Mutational analysis of a minibinder against a putative 3-methyladenine DNA glycosylase

The target was a putative bacterial 3-methyladenine DNA glycosylase.

Target sequence: MTLDPSASAASGTSRARRSPLAGLTAIPAAFYDRPADVVAREMLGALVVSDIGDVRCVAEIVETEAYVGPEDDASHAAARFGRTARNDPMFGPAGTAYVYRIYGVHWCLNTVTGAEGFGAAVLIRAAVPLAGIEWMRERRPDRPDRDLLRGPGNLARALAVDGTHNRLPMDRPPLWIAAGRGVPDAEVQTGPRIGITRAADWPLRFWVRGDPHVSRTPGGGSRRGG

Starting sequence of the 83-residue minibinder: MFSKEELERARKVFAELLRAYKEGKPVEEAKKNFSEDDLKLLGKFLEEAGIGDNSNLEEVLAQFIDVDDPEEVFDQIAKSYNK

Structure prediction before any mutation:
């Protein structure tokens, strides 16, 4: 929590006009200098904040995936690939963004974790829209609010994340993570990551149990026919 | 290089496979609705675009399970493919 800079003693009405999410506190970079699976689990309930486009959007993270380093064959930084121009941001300082465009279609937002040079990250897969929802609707028209940030491509589009945000530190605007609520262990589900065929059974996806904003899973038990 | 007709065929196959996948149909079952020639064409397109082939089709489709418009997915892949 940052101090509320609008808490002026001169006017009580200035407090009434501010967002209930005013005074957000950035999660410090040291939080991310830990194993990707620990970070992914603990990012549940944190707030992704986008100040992109001179508007603020805030969403509560409810689904993450960990890509845990060179032994993780599903990772862009798996040892078989070596270090490439595309995956280079994964080897950067903990707490920086790794933003990539999958097959020219949509962007995916990751946070780099672990020691610089290790090559691990957390993918933010889904979130609950909390503030700036009108801007998210404008970017993703004609759908229910539940679906605005439901899936990594949808999340990036709703928050206006693109390749220009790659490598940015995520402890300050325009794209950052703020402290949010704690999610108790009893509310956390763990399971396989979505959309991979290597290390497919590793339990490196974390989500808030029962939350309707969590992304869909193909053929994975809870999936409903269309 | 793919002809206009080949791109239209690959587009249809891709979009229908992705749509079926989004509805929870296993990829190997959905593939049975298409000719071997159509599946080979799609595989060749994905390989030349540098994103896959028939052997990892499910991984490719899963990246787009939450995207609204399957045809647009293909069109963006085709647009980003460098000739």
């Amino acid at each position: 929590m940052t101090l509320d800079p609008s808490a002026s003693a001169a006017s009580g009405t200035s407090r009434a006009r501010r967002s209930p999410l005013a005074g957000l506190t950035a999660i410090p970079a040291a939080f991310y200098d830990r194993p990707a699976d620990v970070v992914a689990r603990e990012m549940l309930g944190a707030l992704v904040v986008s100040d992109i486009g001179d508007v603020r959007c805030v969403a509560e993270i409810v689904e993450t995936e960990a890509y845990v380093g060179p032994e993780d064959d599903a990772s862009h930084a798996a040892a078989r690939f070596g270090r490439t121009a595309r995956n280079d941001p994964m080897f950067g300082p903990a707490g920086t963004a790794y933003v990539y465009r999958i097959y020219g279609v949509h962007w995916c937002l990751n946070t780099v974790t672990g020691a610089e040079g290790f090559g691990a990250a957390v993918l933010i897969r889904a979130a609950v829209p909390l503030a700036g929802i009108e801007w998210m609707r404008e970017r993703r028209p004609d759908r229910p609010d539940r679906d605005l940030l439901r899936g990594p491509g949808n999340l990036a589009r709703a928050l206006a994340v693109d390749g220009t945000h790659n490598r940015l530190p995520m402890d300050r605007p325009p794209l950052w993570i703020a402290a949010g609520r704690g999610v108790p262990d009893a509310e956390v589900q763990t399971g396989p990551r979505i959309g991979i065929t290597r290390a497919a059974d590793w339990p490196l996806r974390f989500w808030v149990r029962g939350d309707p904003h969590v992304s869909r899973t193909p053929g994975g038990g809870s999936r409903r026919g269309g | 290089m793919f002809s206009k007709e080949e791109l239209e065929r690959a587009r249809k196959v891709f979009a229908e496979l992705l749509r079926a996948y989004k509805e929870g149909k296993p990829v190997e079952e959905a593939k049975k609705n298409f000719s071997e020639d159509d599946l080979k064409l799609l595989g060749k397109f994905l390989e030349e675009a540098g994103i896959g082939d028939n052997s990892n089709l499910e991984e490719v489709l899963a990246q787009f399970i939450d995207v609204d418009d399957p045809e647009e997915v293909f069109d963006q892949i085709a647009k980003s493919y460098n000739k």

None of these binders was made or assayed, and all structures and effects on binding are computed predictions.

The first candidate carried Y21R, and according to the model its binding moved neither up nor down relative to the starting design. Tyr21, in helix 1 of the binder, rested against target Pro218, and arginine kept this contact, plausibly because its aliphatic stem can cover a proline much as an aromatic ring does. Binder Gln63 lost its packing against target Tyr103 at no evident cost. The starting sequence remained the working design.

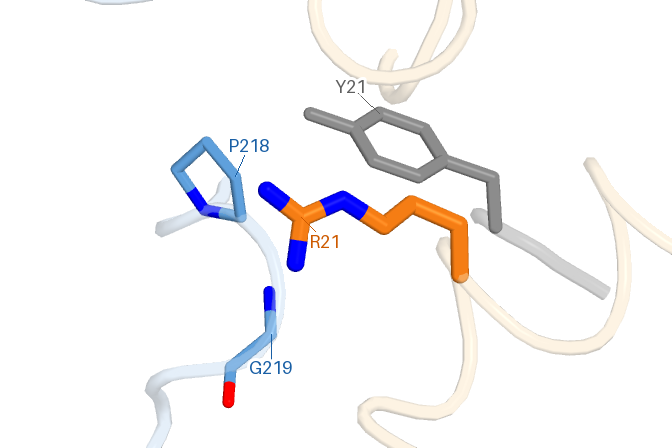
Y21R beside target Pro218 and Gly219, with the old side chain in gray, the new one in orange and target residues in blue. Here and below, any dashes link polar atoms that lie close in one sampled model; the text counts only contacts that most of the models share.

Following V67F, predicted binding to the target was essentially unaltered. Val67, in the binder loop after helix 4, only grazed target His106, whereas phenylalanine lay against both Val105 and His106. The site thus had room for an aromatic ring, but the added contact brought no clear benefit, and the mutation was not kept.

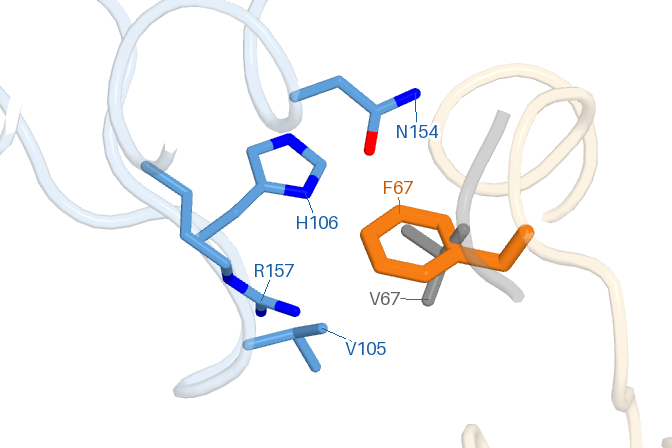
V67F with target Val105, His106, Asn154 and Arg157.

In the A62H/Q76S candidate, the modelled interaction with the target was weakened. Binder Ala62, in helix 4, had sat against target Gly195, while Gln76, in helix 5, had brushed target Gly104 and Val105. The variant could not be placed on the target with confidence, so its contacts were unknown. Glycine lets a helix approach closely, and histidine may have been too large for that gap, but the two mutations were not separated. Both were discarded.

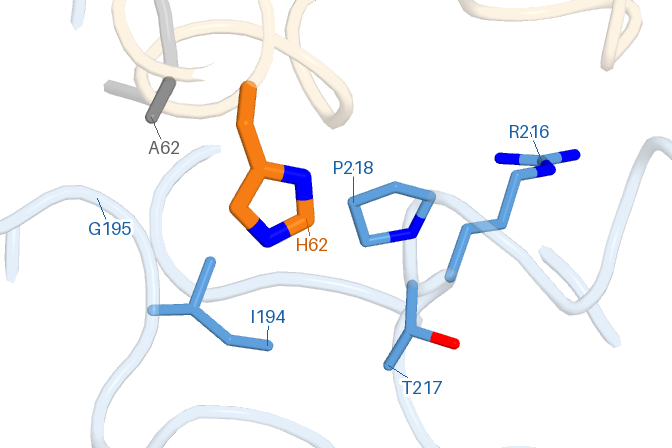
A62H near target Ile194, Gly195 and Arg216 to Pro218.

The E59L/A62E/S80D candidate looked, in the prediction, like a worse binder than the working design, and it was set aside. In binder helix 4, Glu59 had contacted target Thr197 and Ala62 target Gly195, while Ser80 in helix 5 had lain just within reach of target Tyr103 and Gly104. No reliable arrangement of the complex emerged. Placing carboxylates beside these uncharged residues may have carried a desolvation cost, although no single mutation could be blamed.

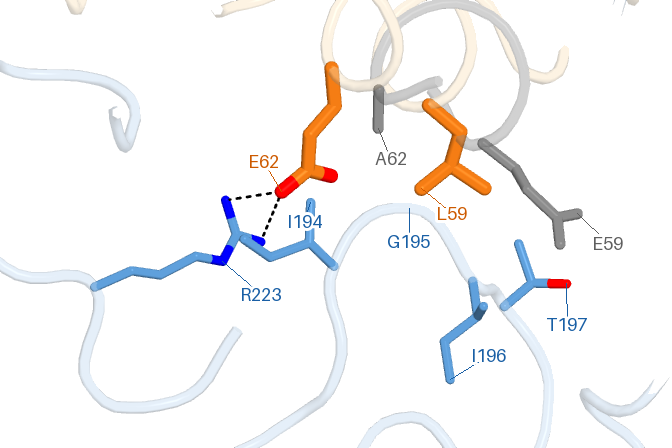
E59L/A62E with target Ile194 to Thr197 and Arg223.

According to the model, binding after D68G moved downward relative to the working design. Binder Asp68, a loop residue, had formed salt bridges with target Arg140 and Arg143, and the variant had no well-defined binding mode. Glycine removes the carboxylate that paired with these arginines and also makes a loop more flexible, either of which could account for the loss. Asp68 was retained.

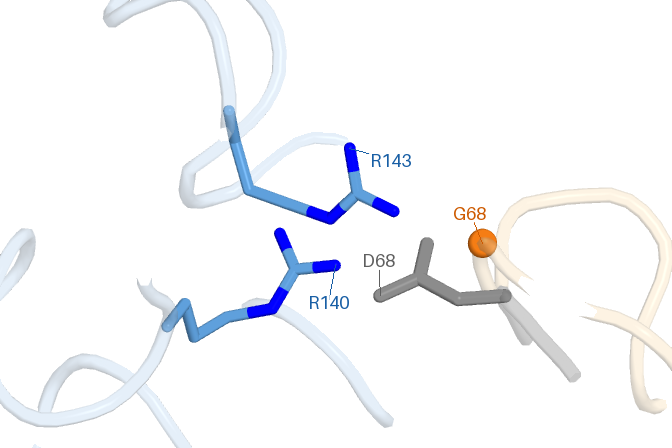
D68G opposite target Arg140 and Arg143.

Following V73M, computed binding was reduced, and the mutation was rejected. Val73, in binder helix 5, had made a hydrophobic contact with target Val105, and with methionine the position of the binder became uncertain. Since both side chains are nonpolar, the result suggested that shape mattered here, with compact valine fitting better than a longer, flexible chain.

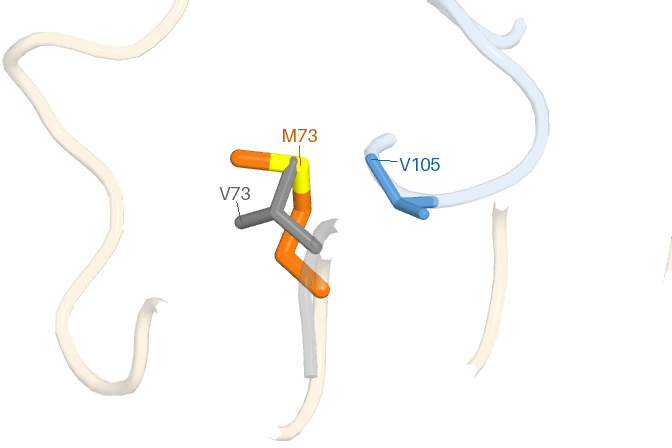
V73M next to target Val105.

In the I77M candidate, the predicted interaction was strengthened. Ile77, one turn further along binder helix 5, had only skimmed target Tyr103 and Val105, whereas methionine packed against Val105, probably because its unbranched chain reached further. Elsewhere, binder Glu59 gained a hydrogen bond to the backbone of target Thr197, binder Val60 met target Tyr103, and binder Glu72 formed a salt bridge with target Arg157. The benefit may therefore have been spread across the interface. This candidate became the working design.

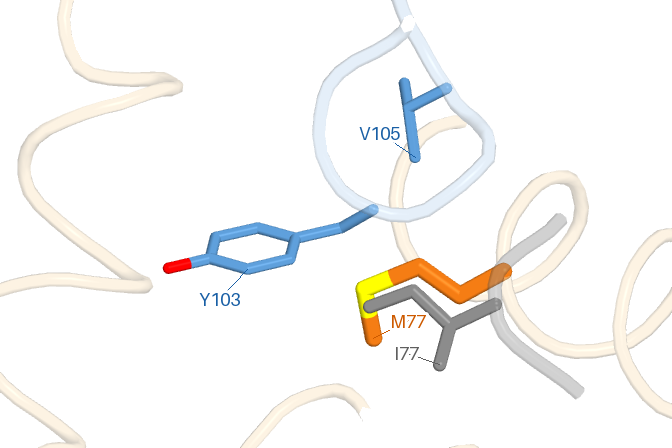
I77M with target Tyr103 and Val105.

The E23Q/A62Q candidate was predicted to be a worse binder than the new working design. Glu23, in binder helix 1, had made only marginal contact with target Gly219 and Arg224, while binder Ala62 had lain directly on target Gly195. The model gave no dependable placement from which to read new contacts. Crowding at position 62 seemed a plausible cause, though this pair alone could not establish it, and neither mutation was carried forward.

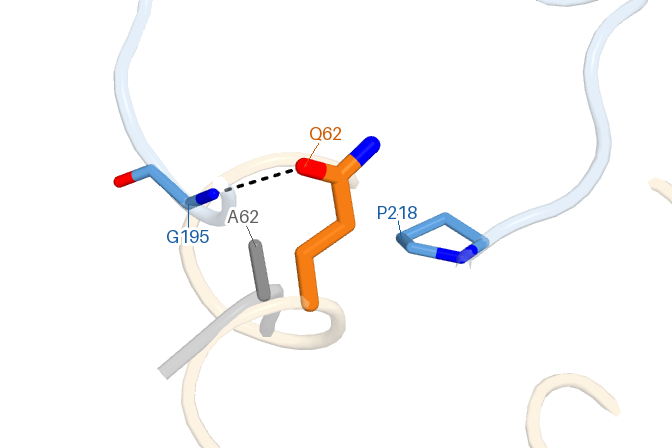
A62Q near target Gly195 and Pro218.

Modelled binding after D66Q moved sharply downward relative to the working design. Binder Asp66, in the loop after helix 4, had nestled against target Arg150, Gly151 and Ser215. It had also hydrogen-bonded through its own backbone to target Asn154 and made a hydrogen bond to the backbone of target Arg216. With glutamine, the binder could no longer be positioned reliably. A short, negatively charged side chain probably suited this arginine-flanked site, and glutamine both lengthened it and removed the charge. Asp66 was kept.

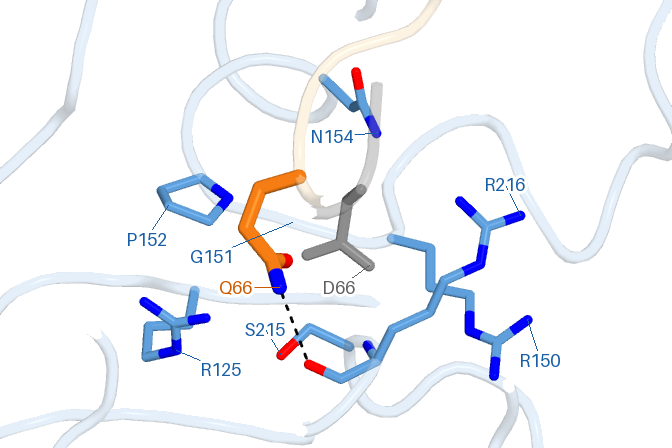
D66Q among target residues including Arg150, Gly151, Asn154, Ser215 and Arg216.

Following A62Q on its own, predicted binding was reduced. Binder Gln62 still lay against target Gly195 and added hydrogen bonds to the backbone of Gly195 and Ile196. However, binder Gln63 lost its packing on target Tyr103, and the salt bridge between binder Glu72 and target Arg157 disappeared. The larger side chain may have gained its local bonds at the expense of the wider fit, a reading consistent with the earlier candidates that enlarged this residue. Alanine stayed in place.

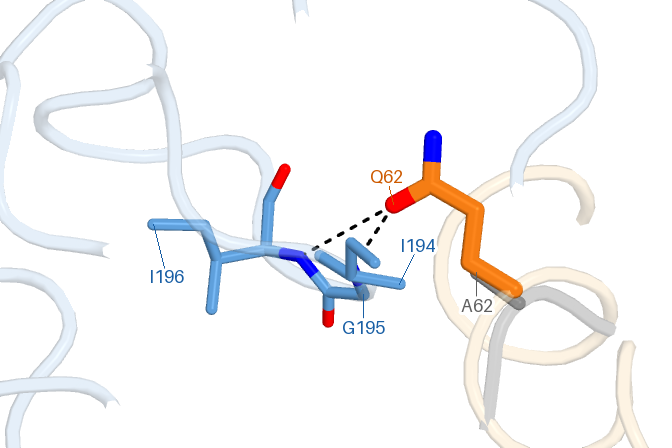
A62Q against target Ile194, Gly195 and Ile196.

In the V67A candidate, the computed interaction was strengthened. The binder's loop valine had been in slight contact with target His106, alanine made no persistent contact with the target, and the salt bridge from binder Glu72 to target Arg157 was lost. These contacts did not explain the gain, nor was simple relief of crowding convincing, given that phenylalanine had been tolerated here. V67A joined I77M in the working design.

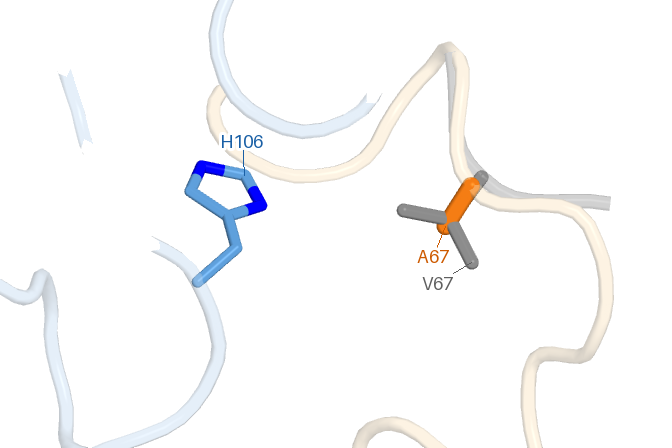
V67A beside target His106.

The Q63L/Q76K candidate looked, in the model, like a far better binder than the working design. In binder helix 4, Gln63 had packed against target Ile102 and Tyr103 and hydrogen-bonded to the backbone of Gly195. Leucine gave up that bond but packed against all three residues, as might suit a largely nonpolar patch. In helix 5, Lys76 lay against target Val105, as Gln76 by then did, and added a positive charge.

The binder also shifted on the target. Its Glu59 lost packing with target Ile196 and the hydrogen bond to Thr197, its Val60 left target Tyr103, and its Lys22 came close to the like charge of target Arg216. Better hydrophobic matching at position 63 may have outweighed these changes, but the gain could be credited only to the pair. Both mutations were carried forward.

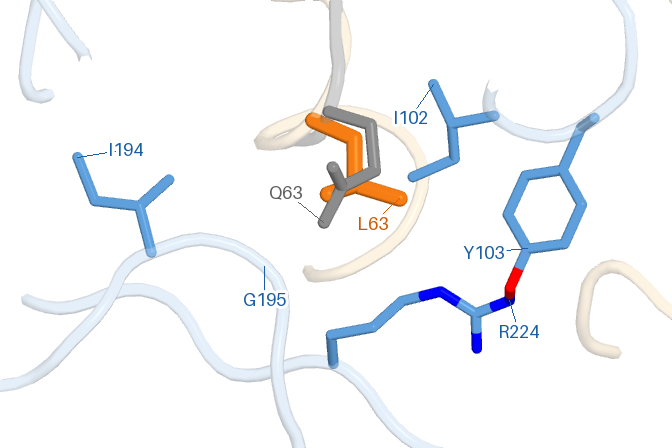
Q63L with target Ile102, Tyr103, Ile194, Gly195 and Arg224.

According to the model, binding after K76E/M77I fell far below that of the working design. Both helix 5 positions were nonetheless engaged, as Glu76 kept the contact with target Val105 and formed a salt bridge with target Arg101, while Ile77 packed against Val105, which Met77 had by now touched only lightly. Binder Ala62 also gained contact with target Pro218. The contacts therefore did not account for the decline. The candidate reversed one charge and undid an earlier favorable mutation, and with their effects unresolved, both changes were dropped.

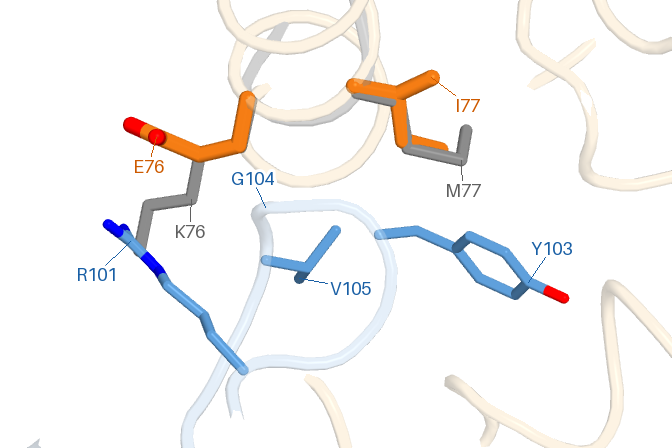
K76E/M77I with target Arg101 and Tyr103 to Val105.

Following E59Y/K76H, predicted binding to the target was reduced. Binder Glu59 had lain against target Gly195 and Thr197, and tyrosine contacted Ile196 and Thr197 instead. Binder His76 preserved the packing on target Val105 but would be mostly uncharged at neutral pH. Either the bulk at position 59 or the loss of charge at position 76 could have been responsible, and the working design was left unchanged.

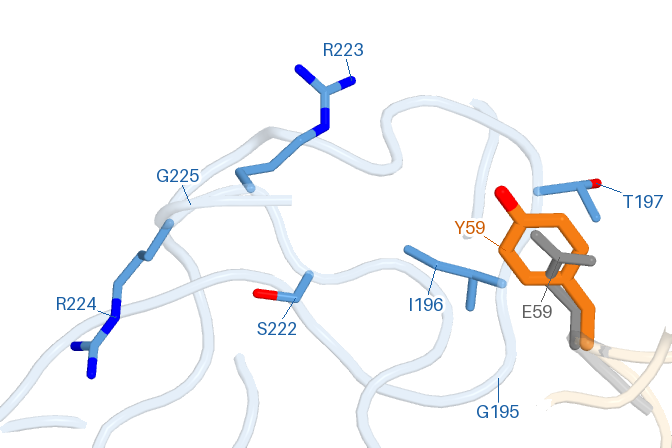
E59Y with target Gly195 to Thr197 and Ser222 to Gly225.

In the E59H/D66S/K76D candidate, the modelled interaction was greatly weakened, and no trustworthy placement was found. The mutations affected the binder's contacts from Glu59 to target Gly195 and Thr197, from Lys76 to target Val105, and from Asp66 to the site around target Arg150, Asn154 and Arg216. Losing the Asp66 carboxylate recalled D66Q, and an acid at position 76 recalled K76E/M77I, but the share of each mutation was unknown. None was adopted.

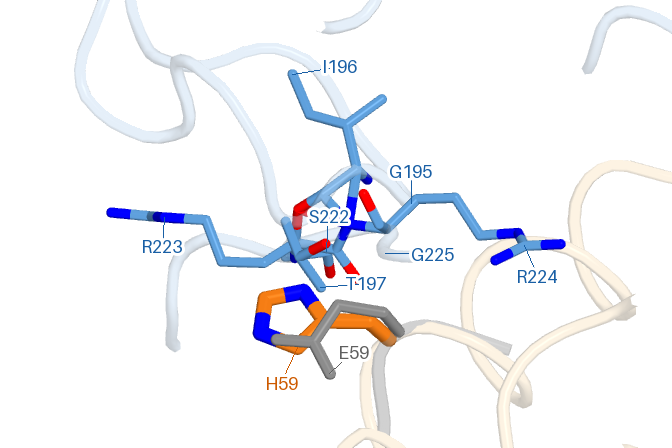
E59H, laid onto the earlier design's pose, near target Gly195 to Thr197 and Ser222 to Gly225.

The I51Q/D68E candidate was predicted to be a far worse binder than the working design, and its binding mode was unresolved. In the binder's loops, Ile51 had rested on target Tyr103, and Asp68 had paired with target Arg140 and Arg143 while also packing against the latter. Glutamine put a polar amide in place of a hydrophobic contact, and glutamate kept the charge but moved it outward by one methylene group. Either could have disturbed the fit, and both were rejected.

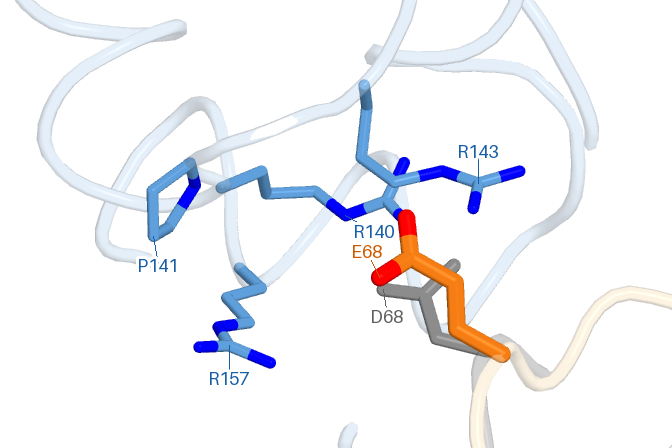
D68E, laid onto the earlier design's pose, with target Arg140, Pro141, Arg143 and Arg157.

Computed binding after L18A/E59A/S80N moved upward relative to the working design. Binder position 18, in helix 1, had no lasting target contact before or after. In helix 4, Ala59 kept the contact with target Gly195 but not Thr197, and in helix 5, Asn80 settled against target Tyr103 and Gly104, which serine had scarcely reached. Binder Lys22 also gained a backbone-to-backbone hydrogen bond with target Gly219, and binder Ile65 met target Thr217. A smaller residue at 59 and a longer one at 80 may have improved the seating, although no contribution was isolated. All three mutations were kept.

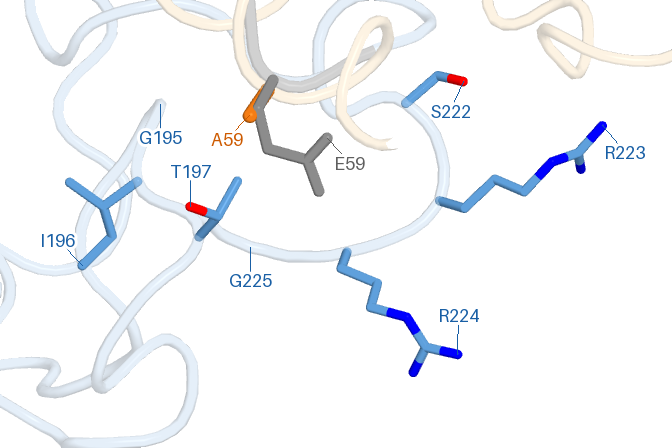
E59A with target Gly195 to Thr197 and Ser222 to Gly225.

This last candidate was the best design overall. It differed from the start by L18A/E59A/Q63L/V67A/Q76K/I77M/S80N and was predicted to bind far better, with a confidently modelled interface.

Final sequence: MFSKEELERARKVFAELARAYKEGKPVEEAKKNFSEDDLKLLGKFLEEAGIGDNSNLEAVLALFIDADDPEEVFDKMAKNYNK

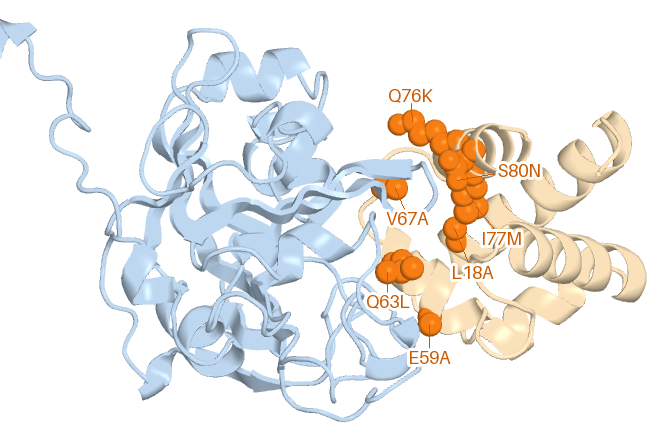
The whole final complex, with the target in pale blue, the binder in pale orange and side chains that differ from the start as orange spheres.

Taken together, the predictions favored a binder that covered the target's Ile102 to His106 segment with nonpolar side chains and met its arginines with short acids. Binder Ile51, Leu63, Phe64 and a compact Val73 supplied the nonpolar surface, with Lys76, Met77 and Asn80 alongside, although Leu63, Lys76 and Asn80 were supported only in combinations. Binder Asp66 occupied the site by target Arg150 and Asn154 and finally formed a salt bridge with Arg216, while binder Asp68 paired with target Arg140 and Arg143. The favored design also had alanines at positions 59 and 62 near target Gly195 and at loop position 67, and its Tyr21, Lys22 and Ile65 held the target's Arg216 to Gly219 loop.

The predictions argued against replacing either aspartate, enlarging Ala62 or lengthening Val73 to methionine, and less certainly against an acid at binder position 76, a bulky residue at 59 or a polar one at 51. An added hydrogen bond or salt bridge was not in itself enough to improve predicted binding.